Interviewer: The target is a bacterial MarR family transcriptional regulator: MTTKRSLDIQVKRIYDSPAPDDGSRVLIDRLWPRGVSKERAGLDAWEKELAPSDELRRWYGHDPDHYDEFAARYRQELAEPARAAELDRLRALARAGRLTLLTATKDLPHGHVRVLTDVLTSS

The starting binder is a nanobody: AVQLQASGGGFVQPGGSLRLSCAASGFTFSIAEMGWFRQAPGKEREFVSYIERSDGYTYYEDSVKGRFTISRDNSKNTVYLQMNSLRAEDTATYYCAAAVRDRATRRANLYWGQGTQVTVSS

Here is the predicted structure of the unmutated complex.
């Protein structure tokens, strides 16, 4: 029986301890998080080009009143052809195993990783 | 060791057809996600198609939908790309790829084969 399989994506803060079943661990921040060594982070990849641009991040300023426009503009950034191969790689990791997206951002419901997860799971 | 050997490329006129094959070894083929990517000179590698494990669901990049068909034969450890109605813009090196889940963890490993050249020219 042929059915479309859902992607296995979870989101964690980089400061949370790595778990044995995190699968592929990918950091989605443009800047390296303070106080985290690369050894302790246990990353499979640092996809800083998939994080929001510096211009967009500064404009947003983590203001919840701006979240809807931030999300729309970030989706536009992710739709650029230069991002397509990286997004396809993340999708392949999440189809075949688990993809754990990591960020230093505290407000996960109003953060960029929620937008990225939506983009990965949409066609 | 994982091996992916793509073949079936060649020269073809616009409107013509080619069938690419990719023979796989070194992993359990039936549980692997299999796919095709392509890269033209001076361009980024781009997704073409993939097929989910087992008798899996298929996915296509928009510009090839209706023209290309991915399939797999698990008894021969082979994935295919049937390419019809070929256009000059389909000219590229085509790469077979596999995503293979580690049995002990949730981690997936991505593997790439050697490319096979497809040239569409009058």
């Amino acid at each position: 029986m042929t059915t479309k399989r859902s992607l296995d994506i979870q989101v964690k803060r980089i400061y949370d301890s790595p778990a044995p079943d995190d699968g592929s661990r990918v950091l989605i921040d443009r800047l390296w998080p303070r106080g985290v060594s690369k050894e302790r982070a246990g990353l499979d990849a640092w996809e800083k080009e998939l994080a929001p641009s510096d211009e967009l991040r500064r404009w947003y300023g983590h203001d919840p009143d701006h979240y809807d426009e931030f999300a729309a503009r970030y989706r536009q950034e992710l739709a650029e052809p230069a991002r397509a191969a990286e997004l396809d790689r993340l999708r392949a990791l999440a189809r075949a195993g688990r993809l754990t997206l990591l960020t230093a951002t505290k407000d996960l419901p109003h953060g960029h990783v929620r937008v990225l997860t939506d983009v990965l799971t949409s066609s | 060791a994982v091996q992916l050997q793509a073949s079936g490329g060649g020269f073809v006129q616009p409107g013509g057809s080619l069938r690419l094959s990719c023979a796989a070894s070194g992993f359990t083929f039936s549980i692997a996600e299999m796919g095709w990517f392509r890269q033209a000179p001076g361009k980024e590698r781009e997704f073409v198609s993939y097929i989910e494990r087992s008798d899996g669901y298929t996915y296509y990049e928009d510009s090839v939908k209706g023209r290309f068909t991915i399939s797999r034969d698990n008894s021969k450890n082979t994935v295919y790309l049937q390419m019809n109605s070929l256009r000059a813009e389909d000219t590229a090196t085509y790469y077979c790829a596999a995503a293979v889940r580690d049995r002990a963890t949730r981690r997936a490993n991505l593997y790439w084969g050697q490319g096979t050249q497809v040239t569409v020219s009058s």

Designer: All structures and binding outcomes here are computed predictions, not measurements.

Interviewer: With each chain numbered sequentially, do the substitutions E33Q and Y57Q together leave the binder holding the target more tightly or less?

Designer: Neither; predicted binding is about equal, so the start remains our baseline, the best design so far. In CDR1, Glu33 rests against target Ala96, while Gln33 hydrogen-bonds to the backbone of target Arg95 and Ala96. In CDR2, Gln57 gives up the tyrosine's contacts with target Thr2, Thr3 and Lys4. The pose shifts, and gains may offset losses.

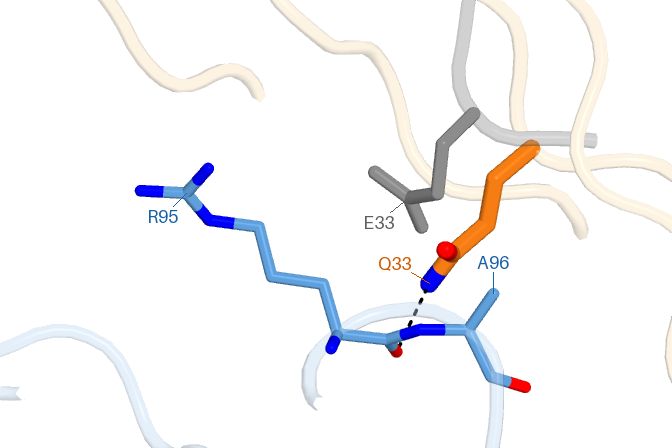
E33Q beside target Arg95 and Ala96, with the old side chain gray, the new orange and target residues blue. Dashes in these pictures mark polar contacts in a single prediction; the text follows the consensus of the predictions, so the two can differ.

Interviewer: Does R107T, in CDR3, improve binding?

Designer: No, a large regression is predicted. Binder Arg107 lies against target Gly23 and forms a salt bridge with target Asp44. With threonine, the binder has no reliable placement, perhaps because a short, neutral side chain cannot replace that charge pair.

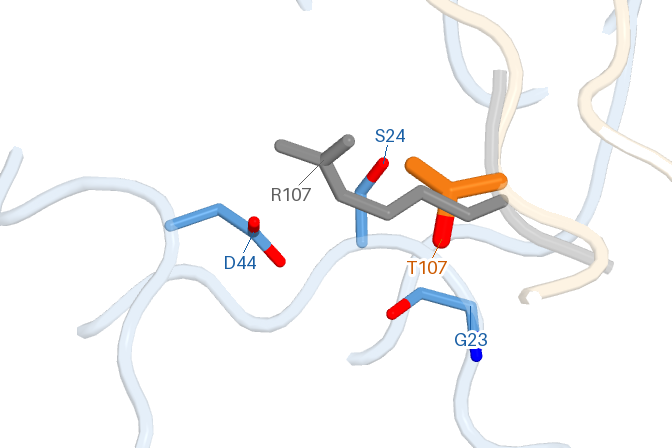
R107T overlaid on the baseline pose, near target Gly23 and Asp44.

Interviewer: After Y50R, in CDR2, does binding go down?

Designer: Yes, predicted binding falls sharply. Binder Tyr50 packs against target Arg95 and hydrogen-bonds to it. The candidate finds no convincing pose, and bringing two positive charges together is a plausible cause.

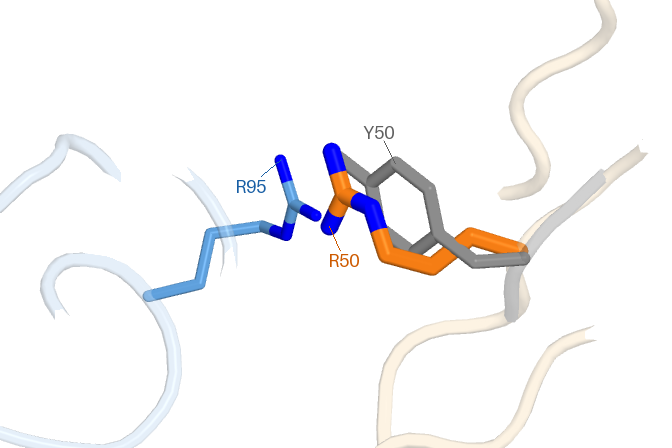
Y50R overlaid on the baseline pose, beside target Arg95.

Interviewer: Do T105V and R107Y together gain affinity?

Designer: No, they greatly reduce predicted affinity and leave the pose uncertain. In CDR3, Thr105 only grazes target Pro20, whereas Arg107 pairs with target Asp44. I suspect the lost charge, though this candidate cannot separate the two substitutions.

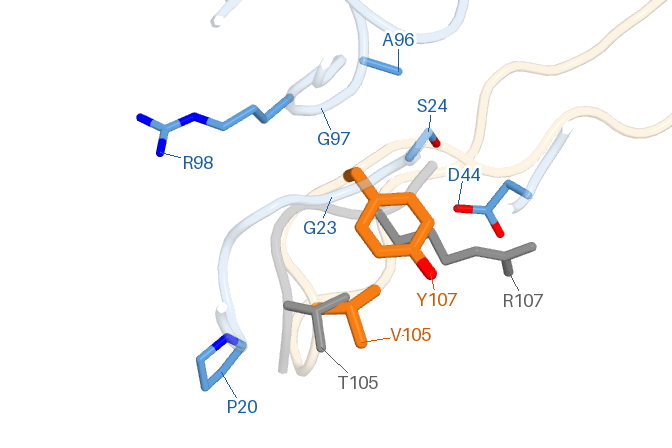
T105V and R107Y overlaid on the baseline pose, near target Pro20, Gly23 and Asp44.

Interviewer: What affinity change is expected for A32V with R107K?

Designer: A predicted increase, making this the new baseline. Binder Lys107 preserves the contact with target Gly23 and the bridge to Asp44. Position 32, in CDR1, has no consistent target contact before or after, and binder Leu110 loses touch with target Leu93, so the contacts don't explain the gain.

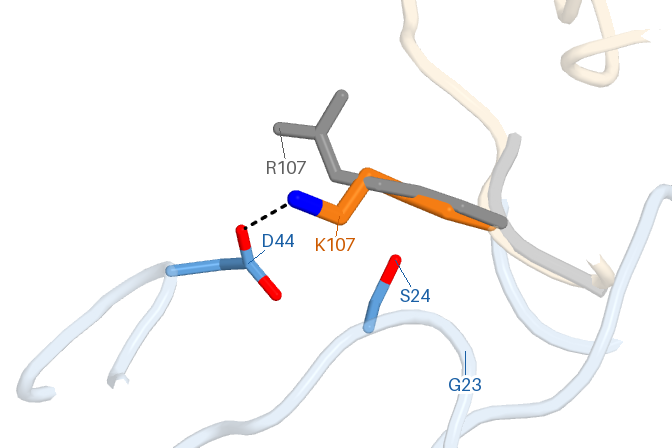
R107K beside target Gly23, Ser24 and Asp44.

Interviewer: Does E33D with R106G bind better or worse than that baseline?

Designer: Far worse in the prediction, with no dependable pose. In the baseline, binder Glu33 forms a salt bridge with target Arg95. Arg106, in CDR3, bridges to target Asp8 and Asp21 and pairs backbones with target Arg98. Glycine removes that side chain and adds flexibility, while aspartate shortens the reach at 33. Either could be responsible.

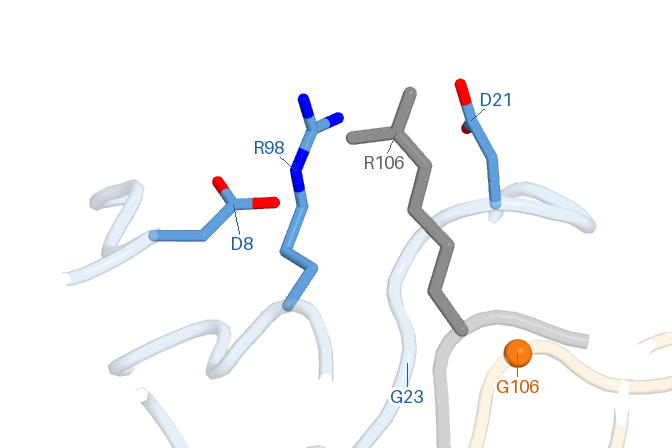
R106G among target Asp8, Asp21, Gly23 and Arg98.

Interviewer: Is E52D, in CDR2, an improvement?

Designer: Yes, predicted binding improves, and it joins the baseline. Binder Glu52 hydrogen-bonds to the backbone of target Arg5; Asp52 forms a salt bridge with that residue instead. The shorter acid seems to place its charge better. Neighboring binder Arg53 also gains packing against target Arg5 and a hydrogen bond to the backbone of target Arg95.

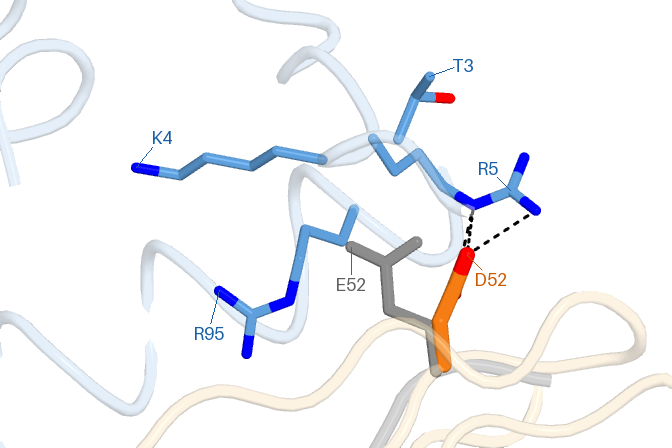
E52D near target Thr3, Lys4, Arg5 and Arg95.

Interviewer: Does binding drop after K107R?

Designer: No, it is predicted to stay level, so lysine remains. Both side chains touch target Gly23 and bridge to Asp44, suggesting either positive residue serves. An added contact between binder Glu44 and target Ala82 brings no evident benefit.

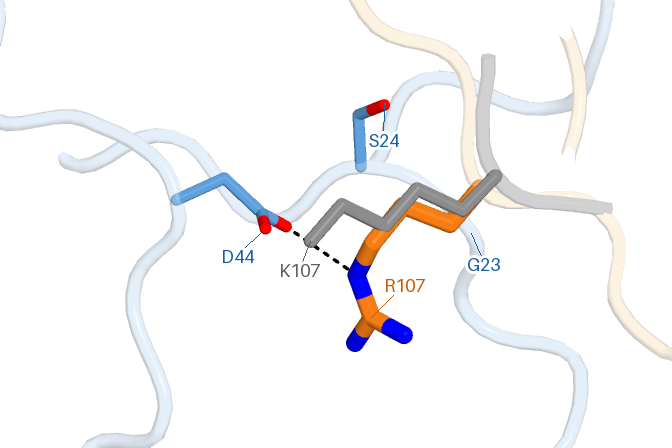
K107R beside target Gly23, Ser24 and Asp44.

Interviewer: Is K107Y a gain-of-affinity substitution?

Designer: No, computed affinity falls steeply, and no trustworthy pose emerges. Tyrosine cannot reproduce lysine's salt bridge to target Asp44. With both small and large neutral residues faring badly here, charge looks like the requirement.

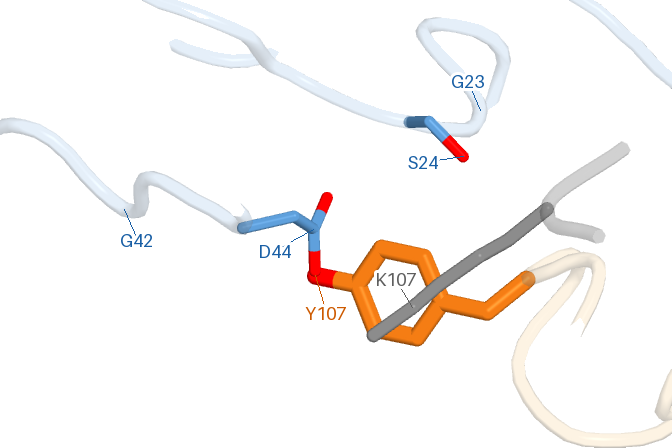
K107Y overlaid on the baseline pose, near target Gly23, Gly42 and Asp44.

Interviewer: What do you expect from Y50G?

Designer: A large decrease in predicted affinity. Glycine loses the ring's packing against target Arg95, and binder Arg53 and Ala108 lose hydrogen bonds to target Arg95 and Ser24, respectively. New contacts from binder Tyr57 and Tyr59 apparently cannot compensate.

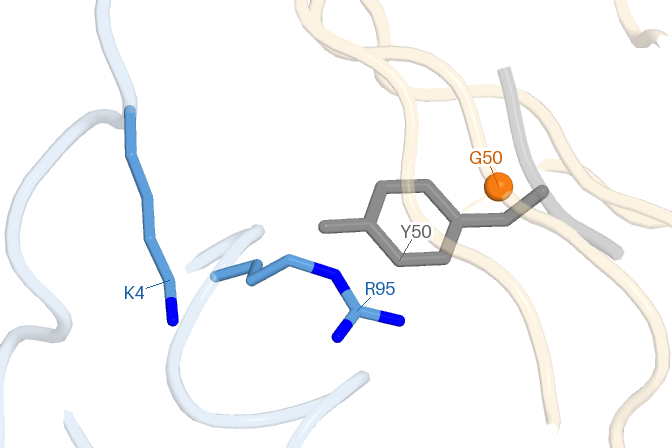
Y50G beside target Lys4 and Arg95.

Interviewer: Tell me whether the E33N candidate binds better or worse than the baseline.

Designer: Worse, as modelled. Binder Asn33 trades glutamate's packing and salt bridge with target Arg95 for a hydrogen bond to its backbone, and binder Arg53 leaves target Arg5. A neutral amide seems a poor exchange for the charge pair in this baseline, although glutamine was tolerated earlier, alongside Y57Q, before that bridge appeared.

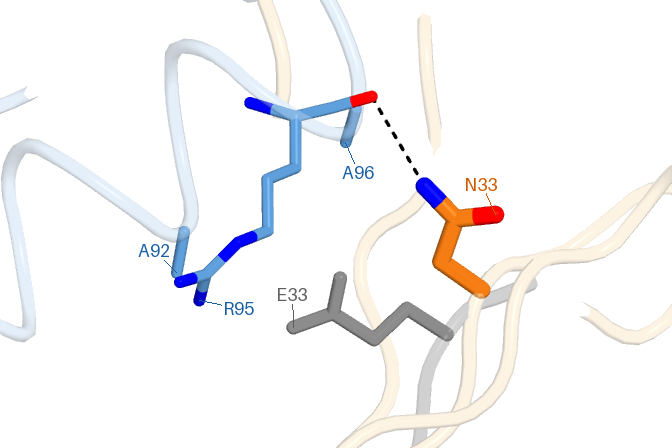
E33N near target Ala92, Arg95 and Ala96.

Interviewer: Does Y50F represent an improvement?

Designer: No, a large predicted regression. Phenylalanine lacks only the hydroxyl, yet it hardly reaches target Arg95, and the same two hydrogen bonds disappear as with glycine. The hydroxyl may help seat the ring, but binder Tyr50 shows no hydrogen bond to the target in this baseline, so the explanation is incomplete.

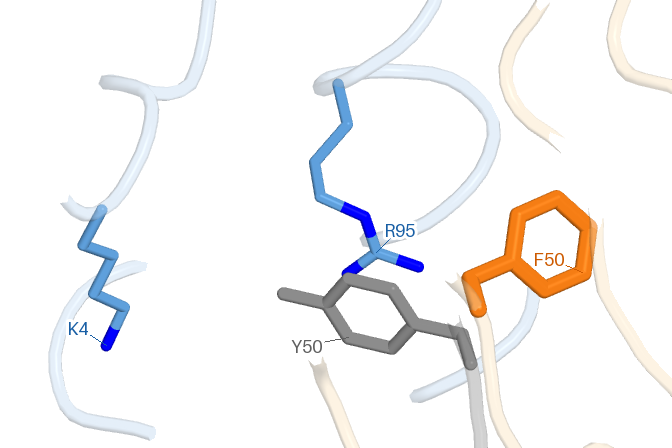
Y50F beside target Lys4 and Arg95.

Interviewer: With R101L, in CDR3, does binding go down?

Designer: No, predicted binding goes up, and Leu101 enters the baseline. Arginine lies against target Ala96 and Gly97, which leucine merely brushes. Elsewhere, binder Tyr57 meets target Thr2, binder Leu110 regains target Leu93, and binder Thr105 pairs backbones with target Gly23, though binder Ala108 loses its bond to target Ser24. The benefit may be indirect, through how the loop settles.

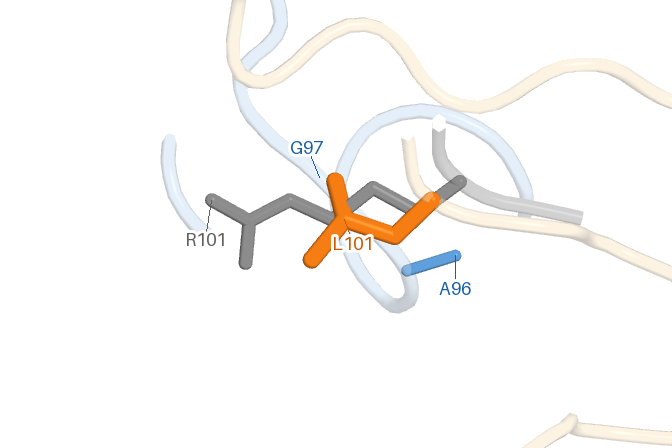
R101L beside target Ala96 and Gly97.

Interviewer: Do R53S and Y57L, both in CDR2, raise affinity?

Designer: No, they lower predicted affinity. Serine relieves the closeness of like charges with target Arg5 but also loses the packing there. Leucine keeps only target Thr2, where tyrosine also covers Thr3 and Lys4. Binder Ser54 and Asp55 lose hydrogen bonds too, and neither substitution can be blamed alone.

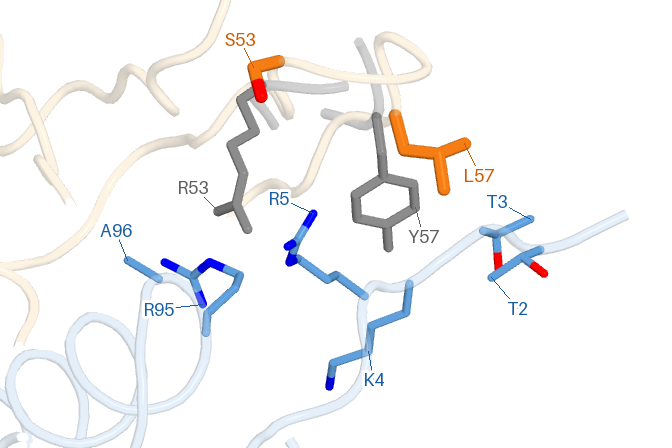
R53S and Y57L near target Thr2, Thr3, Lys4 and Arg5.

Interviewer: What is the expected affinity change for D52E?

Designer: A predicted decrease. The salt bridge to target Arg5 reverts to packing and a backbone hydrogen bond, and binder Asp55 loses its hydrogen bonds to target Thr3. Since the charge is unchanged, this again points to side-chain length.

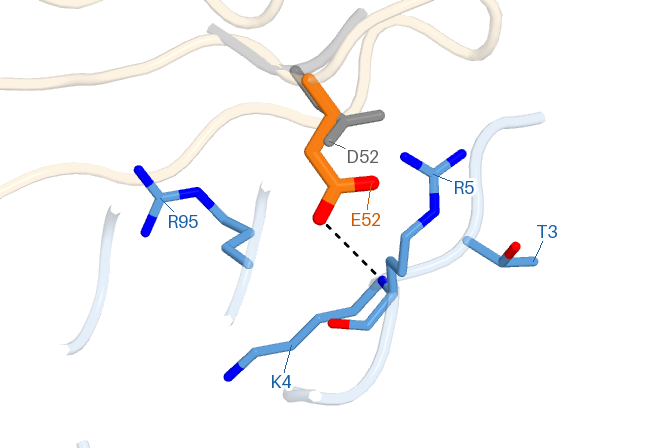
D52E near target Thr3, Lys4, Arg5 and Arg95.

Interviewer: Is Y50Q better or worse than the baseline?

Designer: Worse, by prediction. Glutamine still lies against target Arg95, but binder Glu33 loses its salt bridge to that arginine and touches target Ala96 instead. Tyrosine may organize this patch in a way that contact alone does not.

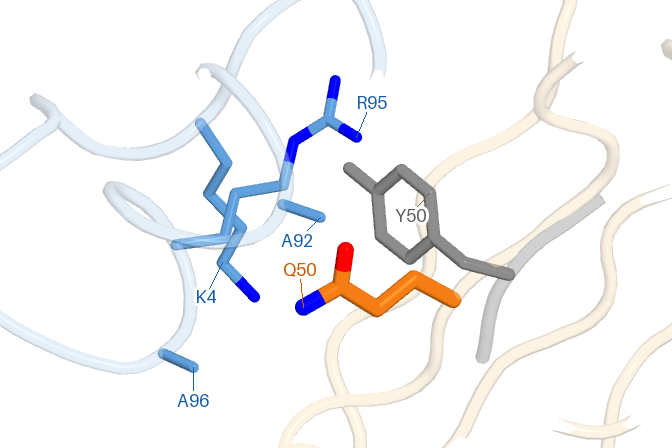
Y50Q near target Lys4, Ala92, Arg95 and Ala96.

Interviewer: Does Y57G improve binding?

Designer: No, it is a severe predicted regression, without a credible pose. Binder Tyr57 covers target Thr2 through Lys4. Glutamine also lost those contacts yet was tolerated in the earlier pair, so glycine's flexibility, or this baseline's greater reliance on the ring, may matter.

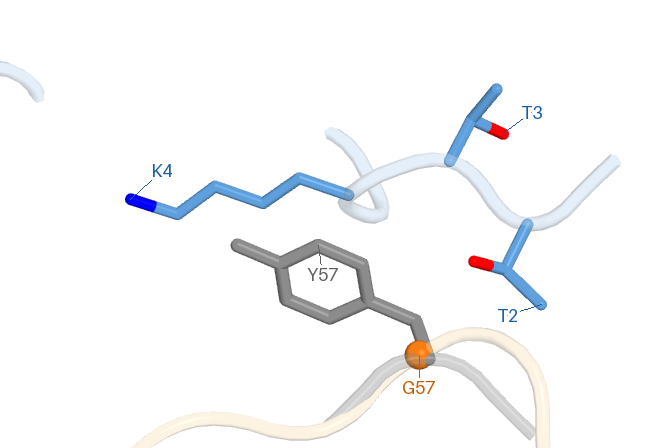
Y57G overlaid on the baseline pose, beside target Thr2, Thr3 and Lys4.

Interviewer: Does binding fall after A108V, in CDR3?

Designer: Yes, modelled binding falls a long way. Binder Ala108 nestles against Leu93 and Ala96 on a target helix. The valine candidate cannot be placed reliably, possibly because its branched side chain needs more room.

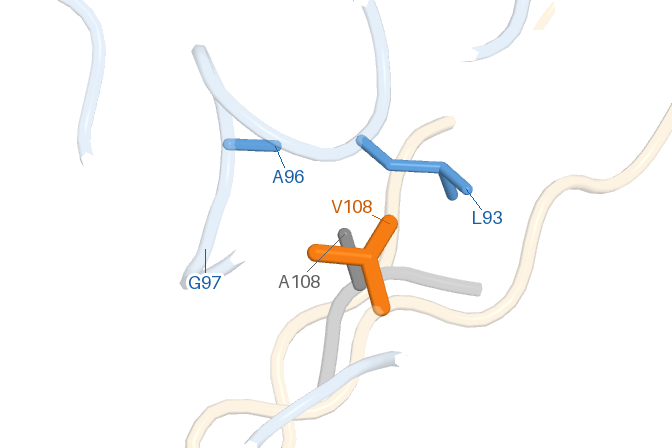
A108V beside target Leu93, Ala96 and Gly97.

Interviewer: Which design is best overall?

Designer: The one carrying A32V, E52D, R101L and R107K, predicted to bind far better than the start, with a confidently modelled interface: AVQLQASGGGFVQPGGSLRLSCAASGFTFSIVEMGWFRQAPGKEREFVSYIDRSDGYTYYEDSVKGRFTISRDNSKNTVYLQMNSLRAEDTATYYCAAAVLDRATRKANLYWGQGTQVTVSS

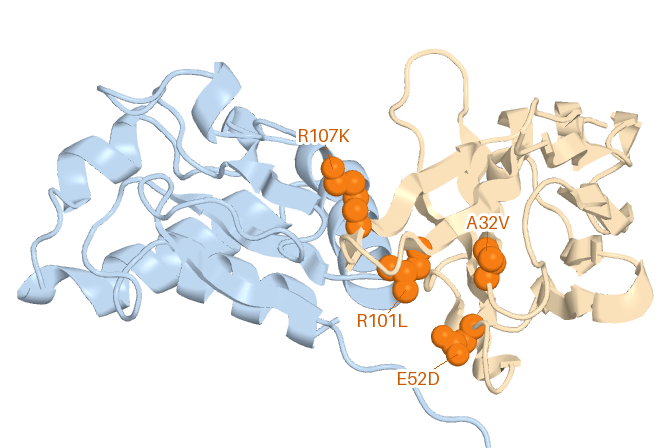
The final complex, with the target pale blue, the binder pale orange and side chains differing from the start as orange spheres.

Interviewer: What does this target want from a binder?

Designer: The predictions favor well-placed complementary charges: binder lysine or arginine at 107 for target Asp44, glutamate at 33 for target Arg95, and aspartate rather than glutamate at 52 for target Arg5. Binder Arg106, bridging to target Asp8, looks worth keeping, though it is never changed alone.

For packing, they favor binder Tyr50 against target Arg95, Tyr57 along the target's N-terminus, and a small Ala108 against its helix. Leucine is preferred to arginine at binder position 101, despite little direct contact. They argue against neutral residues at 107, extra bulk at 108, glycine in place of the contacting tyrosines, and even the conservative phenylalanine at 50.